Engineer: The target is a bacterial DUF2087 domain-containing protein: MSKINVDEFEKRLEALCLKKGGRGLPRKRQDQHILFKSIALILEPHRDYSESELNEVLKQWLAKIGQKIEIDHVTLRRHLVDEGYISRDRAGMLYKVNDAKMADLFEPETNAINPAKVIEKALKRKEQKKRQYLNRTKRN

The starting nanobody, numbered sequentially rather than by an antibody scheme, is: QVQLQESGGGLVQAGGSLRLSCAASGNSIIFYPMGWYRQAPGKEREFVAGIFFSSTKYADSVKGRFTISRDNAKNTVYLQMNSLKPEDTAVYYCAATLGRTPDYYWGQGTQVTVSS

Where do they meet?

Analyst: At a mostly helical site, where hydrophobic target residues such as L41, I42 and V57 lie among charged ones such as E44, R47 and E56. All structures and binding effects here are computed, and would need experiments to confirm them.

Engineer: True or false: with I30→F in CDR1, the nanobody binds less well.

Analyst: True, predicted binding falls sharply. I30 rests against target Q60. The larger ring may fit badly in this setting, but the mutant has no reliable pose to inspect.

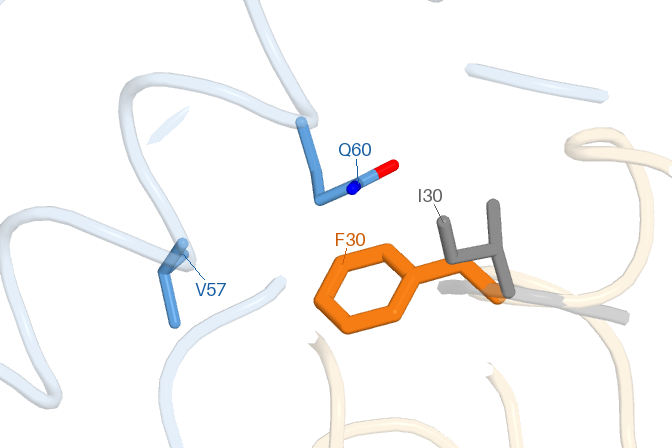
I30→F near target V57 and Q60, with the old side chain gray, the new one orange and target residues blue. Only one of the repeated predictions is pictured each time, with dashes for its possible hydrogen bonds; some don't hold up in repeat predictions, and the text doesn't count them.

Engineer: Is it true that F53→L in CDR2 leaves binding unaffected?

Analyst: No, it is expected to drop. F53 lies against target E56, V57 and Q60. Leucine's placement is uncertain, so the cause is unclear.

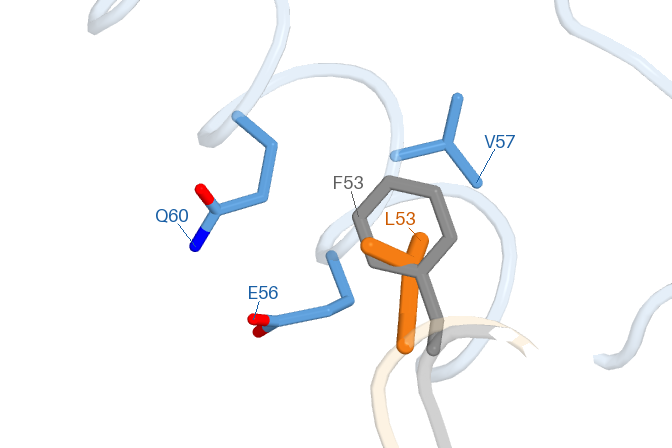
F53→L beside target E56, V57 and Q60.

Engineer: How does I30→F look with R100→P in CDR3?

Analyst: Very poor in the prediction. R100 touches target L41 and P45 and forms a salt bridge with target D99. Proline cannot form that bridge, though I30→F could explain the drop alone.

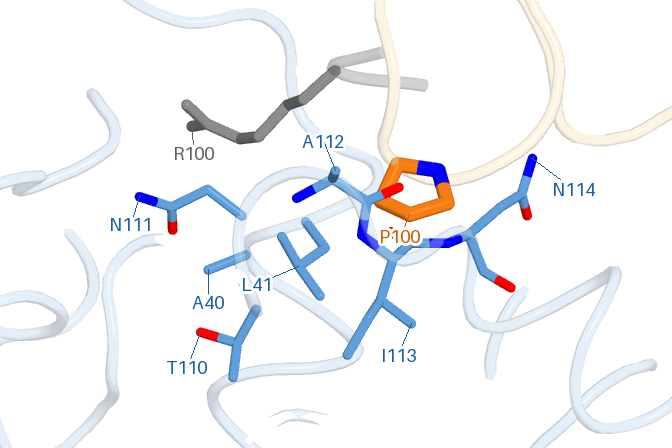
R100→P overlaid on the earlier pose, near target L41, N111 and A112.

Engineer: Your verdict on P33→T in CDR1: help, hindrance or neither?

Analyst: A predicted help, and this becomes the working design. Proline only grazes target E44, whereas threonine hydrogen-bonds to it, plausibly supplying a donor the carboxylate lacked. Binder F52 also gains contact with target V57, and binder L98 with target N114.

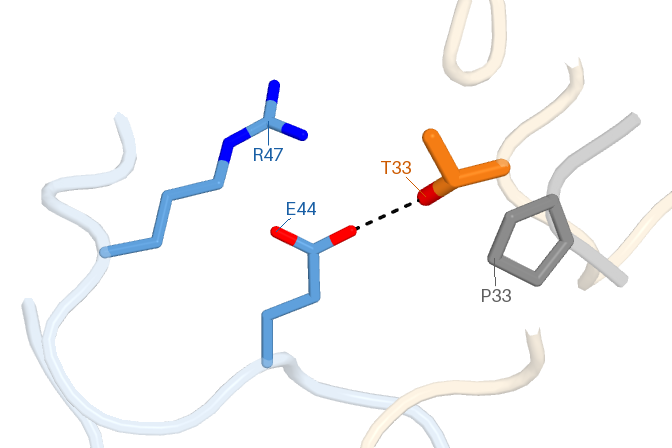
P33→T beside target E44 and R47.

Engineer: Is F31→L with S54→F an improvement?

Analyst: No, a large computed regression. In CDR1, F31 nestles among target I42, W61, I65 and their neighbors; in CDR2, S54 hydrogen-bonds to target E56. Shrinking the first or removing the second's hydroxyl could be responsible.

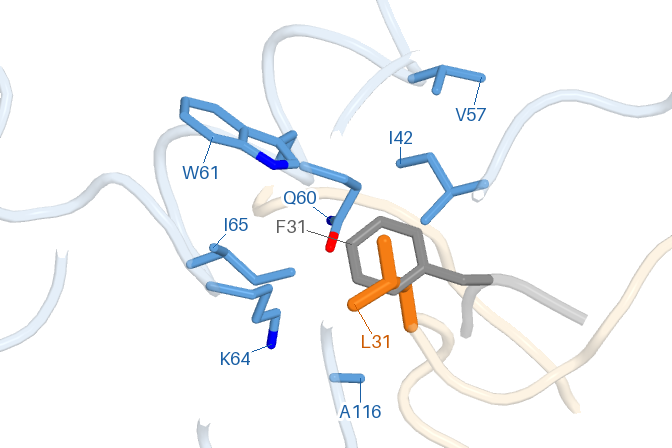
F31→L among target I42, W61, K64 and I65.

Engineer: Does S55→G in CDR2 give better affinity than the working design?

Analyst: No, far poorer predicted affinity. S55 hydrogen-bonds to target R47 and E53. Glycine has no hydroxyl to offer and may also loosen the loop.

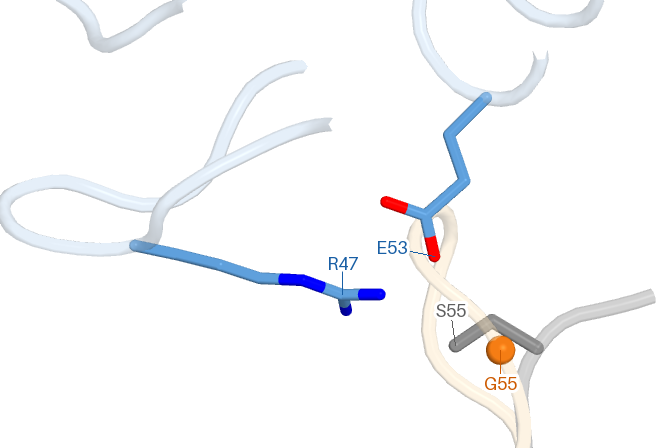
S55→G overlaid on the earlier pose, near target R47 and E53.

Engineer: True or false: with T33 in place, F53→L weakens binding.

Analyst: False; modelled binding is about the same, and the working design keeps F53. Leucine covers the same target residues, E56, V57 and Q60. Binder S54 gains a backbone hydrogen bond to target E56, perhaps offsetting losses such as binder S55's bond to target R47.

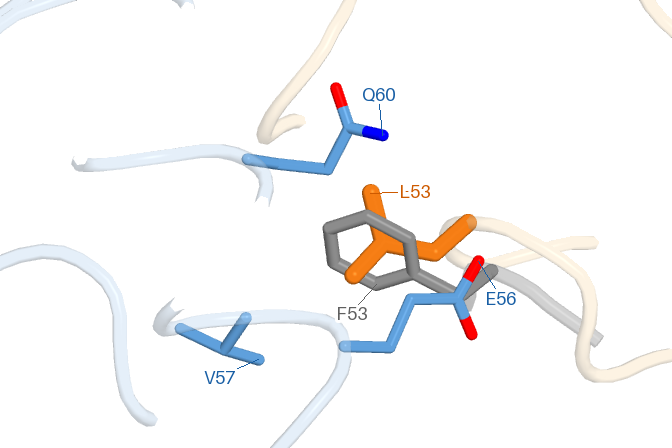
F53→L against target E56, V57 and Q60.

Engineer: Would F31→L with G99→L in CDR3 leave binding unaffected?

Analyst: No, it is predicted to plunge, and no dependable pose emerges. G99 skims target L41 through P45, where leucine may lack room, while losing the F31 ring could leave a hydrophobic gap. Neither effect is isolated.

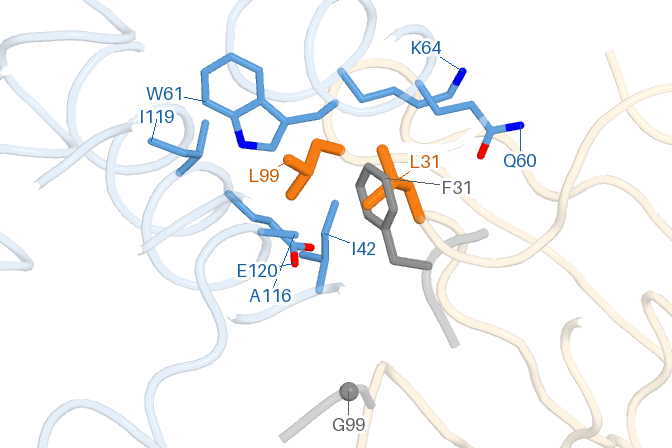
F31→L and G99→L, with target I42, W61 and A116.

Engineer: How about S55→Y with L98→N in CDR3?

Analyst: Poor; computed binding deteriorates greatly. Tyrosine may be too long to reproduce serine's bonds to target R47 and E53, and asparagine may not replace leucine's packing against target N114. The new geometry is uncertain.

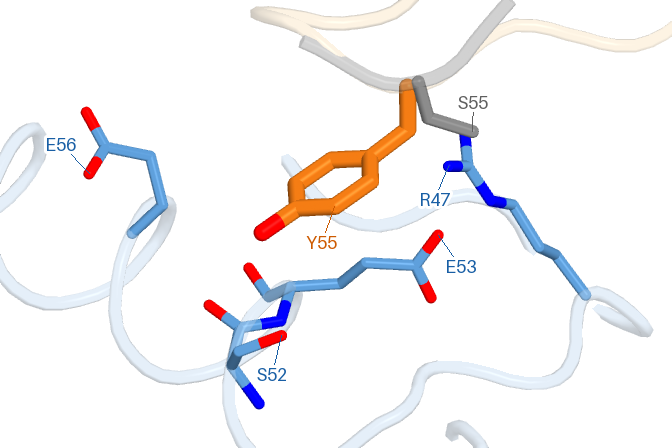
S55→Y near target R47, E53 and E56.

Engineer: Does I30→F help or hinder now that T33 is present?

Analyst: It is a major predicted hindrance. Replacing the isoleucine beside target Q60 again leaves no trustworthy pose, so T33 does not rescue it.

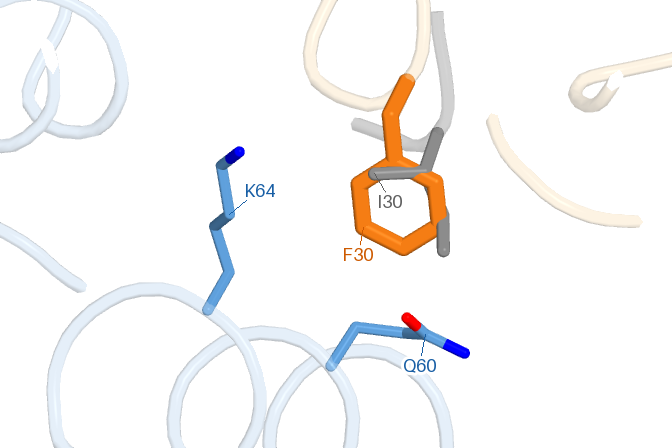
I30→F near target Q60 and K64.

Engineer: Does F53→L with T97→K in CDR3 represent an improvement?

Analyst: Yes, a predicted improvement, and both join the working design. L53 keeps the contacts with target E56, V57 and Q60. Since F53→L alone is neutral on this background, K97 appears to make the difference. Neither residue at binder position 97 touches the target steadily, so the contacts don't say why.

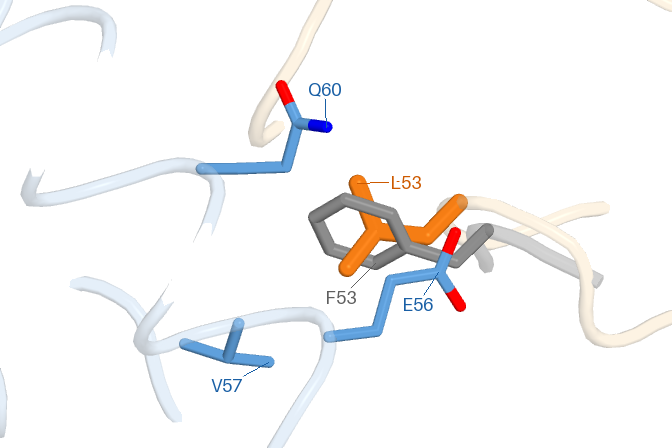
F53→L alongside target E56, V57 and Q60.

Engineer: Does S28→A in CDR1 with S54→T give better affinity?

Analyst: No, much poorer modelled affinity. Binder position 28 hardly reaches the target either way. S54 bonds to target E56 through backbone and side chain, while T54 loses steady contact. Threonine's extra methyl is the likelier culprit, though it is not tested alone.

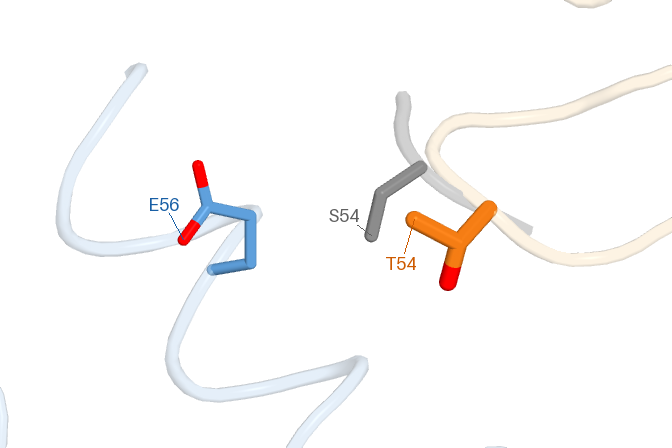
S54→T beside target E56.

Engineer: True or false: with G26→T in CDR1, binding falls below the working design's.

Analyst: True, it is predicted to bind less well. G26 brushes target K117, and threonine adds a hydrogen bond to target E120. But binder N27 loses its packing against target K117, and binder S54 its backbone bond to target E56. The new bond may cost more than it brings.

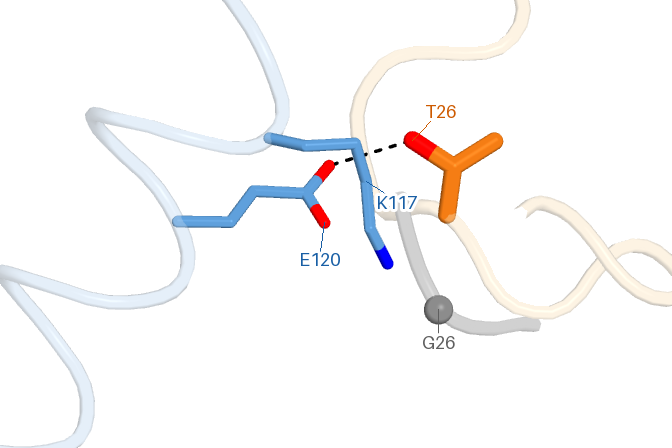
G26→T near target K117 and E120, with the old binder overlaid on the new pose.

Engineer: Is it true that Y32→E in CDR1 with L98→D makes no difference?

Analyst: No, expected binding drops steeply. Y32 hydrogen-bonds to target N114, and L98 leans against it. The mutant cannot be placed reliably, but its carboxylates may be costly to bury or be repelled by target E44.

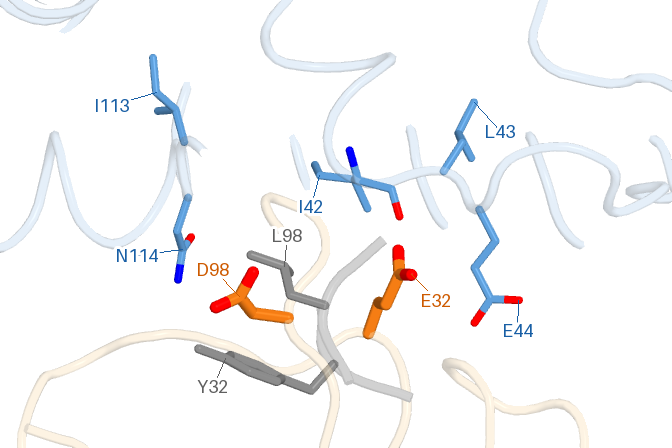
Y32→E and L98→D overlaid on the earlier pose, near target I42, E44 and N114.

Engineer: How does T101→N in CDR3 look?

Analyst: Promising: predicted binding improves, and the working design takes it. Threonine scarcely reaches target A112. Asparagine packs against it and hydrogen-bonds to its backbone, probably because the amide extends farther. The gain comes despite binder R100 now sitting near the like-charged target K37.

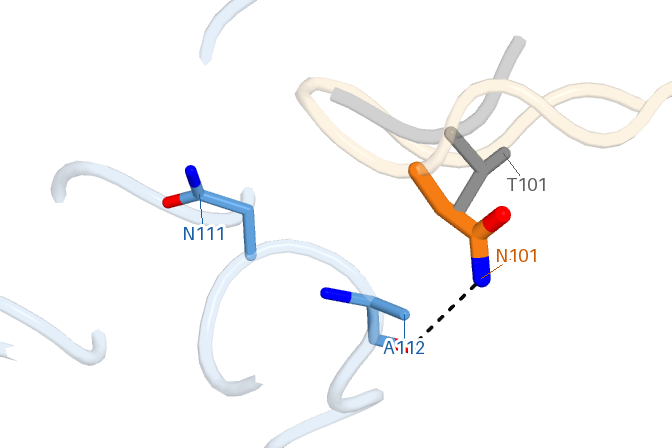
T101→N beside target N111 and A112.

Engineer: What is your verdict on L53→N with R100→F?

Analyst: A large computed hindrance. N53 hydrogen-bonds to target Q60 but gives up the hydrophobic contact with target V57. F100 trades the salt bridge to target D99 for broader packing, including target V97 and M102. Either a polar residue at 53 or a rigid ring at 100 could be at fault.

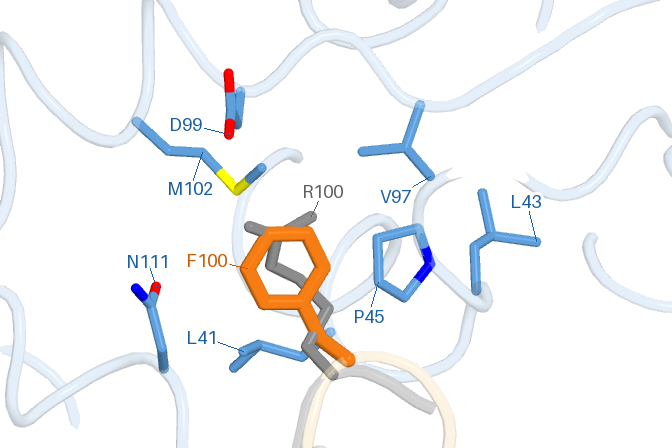
R100→F among target L41, P45, D99 and M102.

Engineer: Is I30→F with R100→M an improvement?

Analyst: Yes, modelled binding improves, and both enter the working design. I30 by now touches only target K64, while F30 spans target Q60 and K64. M100 loses the salt bridge but removes the charge near target K37, adds packing against target M102 and N111, and gains a backbone bond to target L43. Methionine may outweigh a cost of F30, or intervening edits such as F53→L may make room for the ring; no mutant separates these explanations.

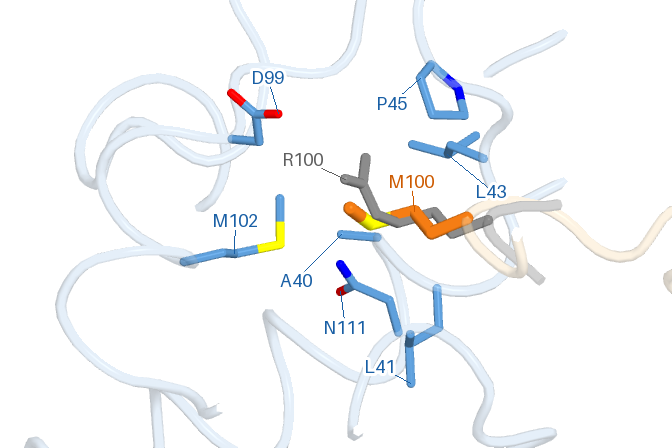
R100→M among target L41, L43, M102 and N111.

Engineer: Does G99→N give better affinity?

Analyst: No, far poorer predicted affinity. Where glycine only skims the surface, asparagine bonds to the backbone of target I42 and presses against target L43 and E44. Yet binder N27, T33 and S54 each lose hydrogen bonding, suggesting that a side chain here pushes the interface out of alignment.

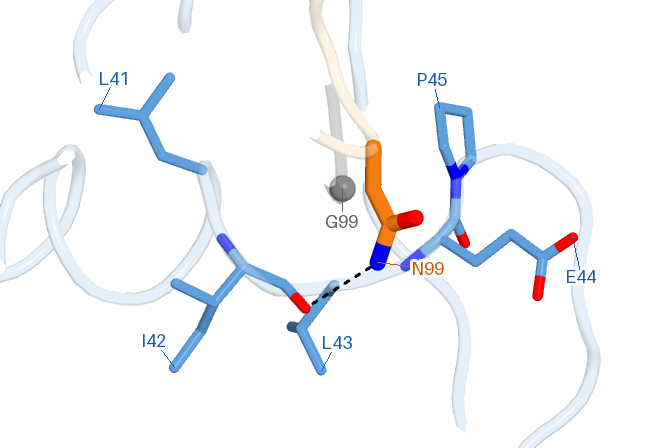
G99→N beside target I42, L43 and E44.

Engineer: Which design comes out best overall?

Analyst: The one carrying I30→F, P33→T, F53→L, T97→K, R100→M and T101→N, predicted to bind far better than the start, with a confidently modelled interface: QVQLQESGGGLVQAGGSLRLSCAASGNSIFFYTMGWYRQAPGKEREFVAGIFLSSTKYADSVKGRFTISRDNAKNTVYLQMNSLKPEDTAVYYCAAKLGMNPDYYWGQGTQVTVSS

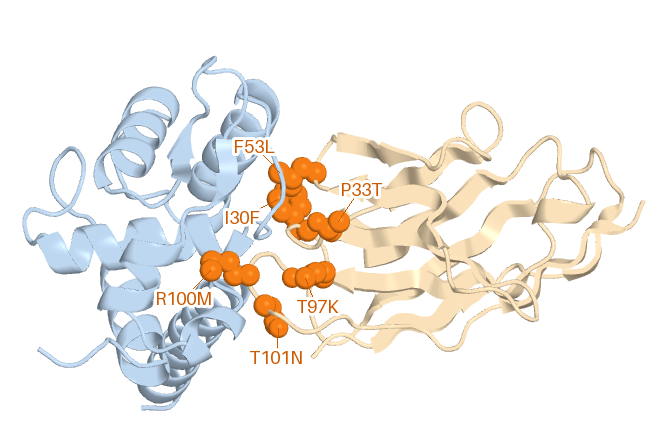
The final complex, with the target pale blue, the binder pale orange and side chains that differ from the start as orange spheres.

Engineer: So what does this target want from a binder?

Analyst: The predictions favor hydrophobic packing from all three loops: binder F31 against target I42, K64 and A116, binder F52 and L53 around target V57, and a flexible M100 against target L41, P45 and M102. They also favor compact hydrogen-bonding groups: binder T33, S54 and S55 for target E44, E56 and E53 respectively, and binder N101 for the backbone of target A112. Binder K97 appears useful without steady contact.

They argue against replacing binder G26, G99 or S55 and, from paired edits only, against shrinking F31, enlarging S54 or placing acids at 32 and 98. Binder F30 is supported only alongside M100 and the other retained edits. Above all, they favor new contacts that leave the key hydrogen bonds to the target's glutamates intact.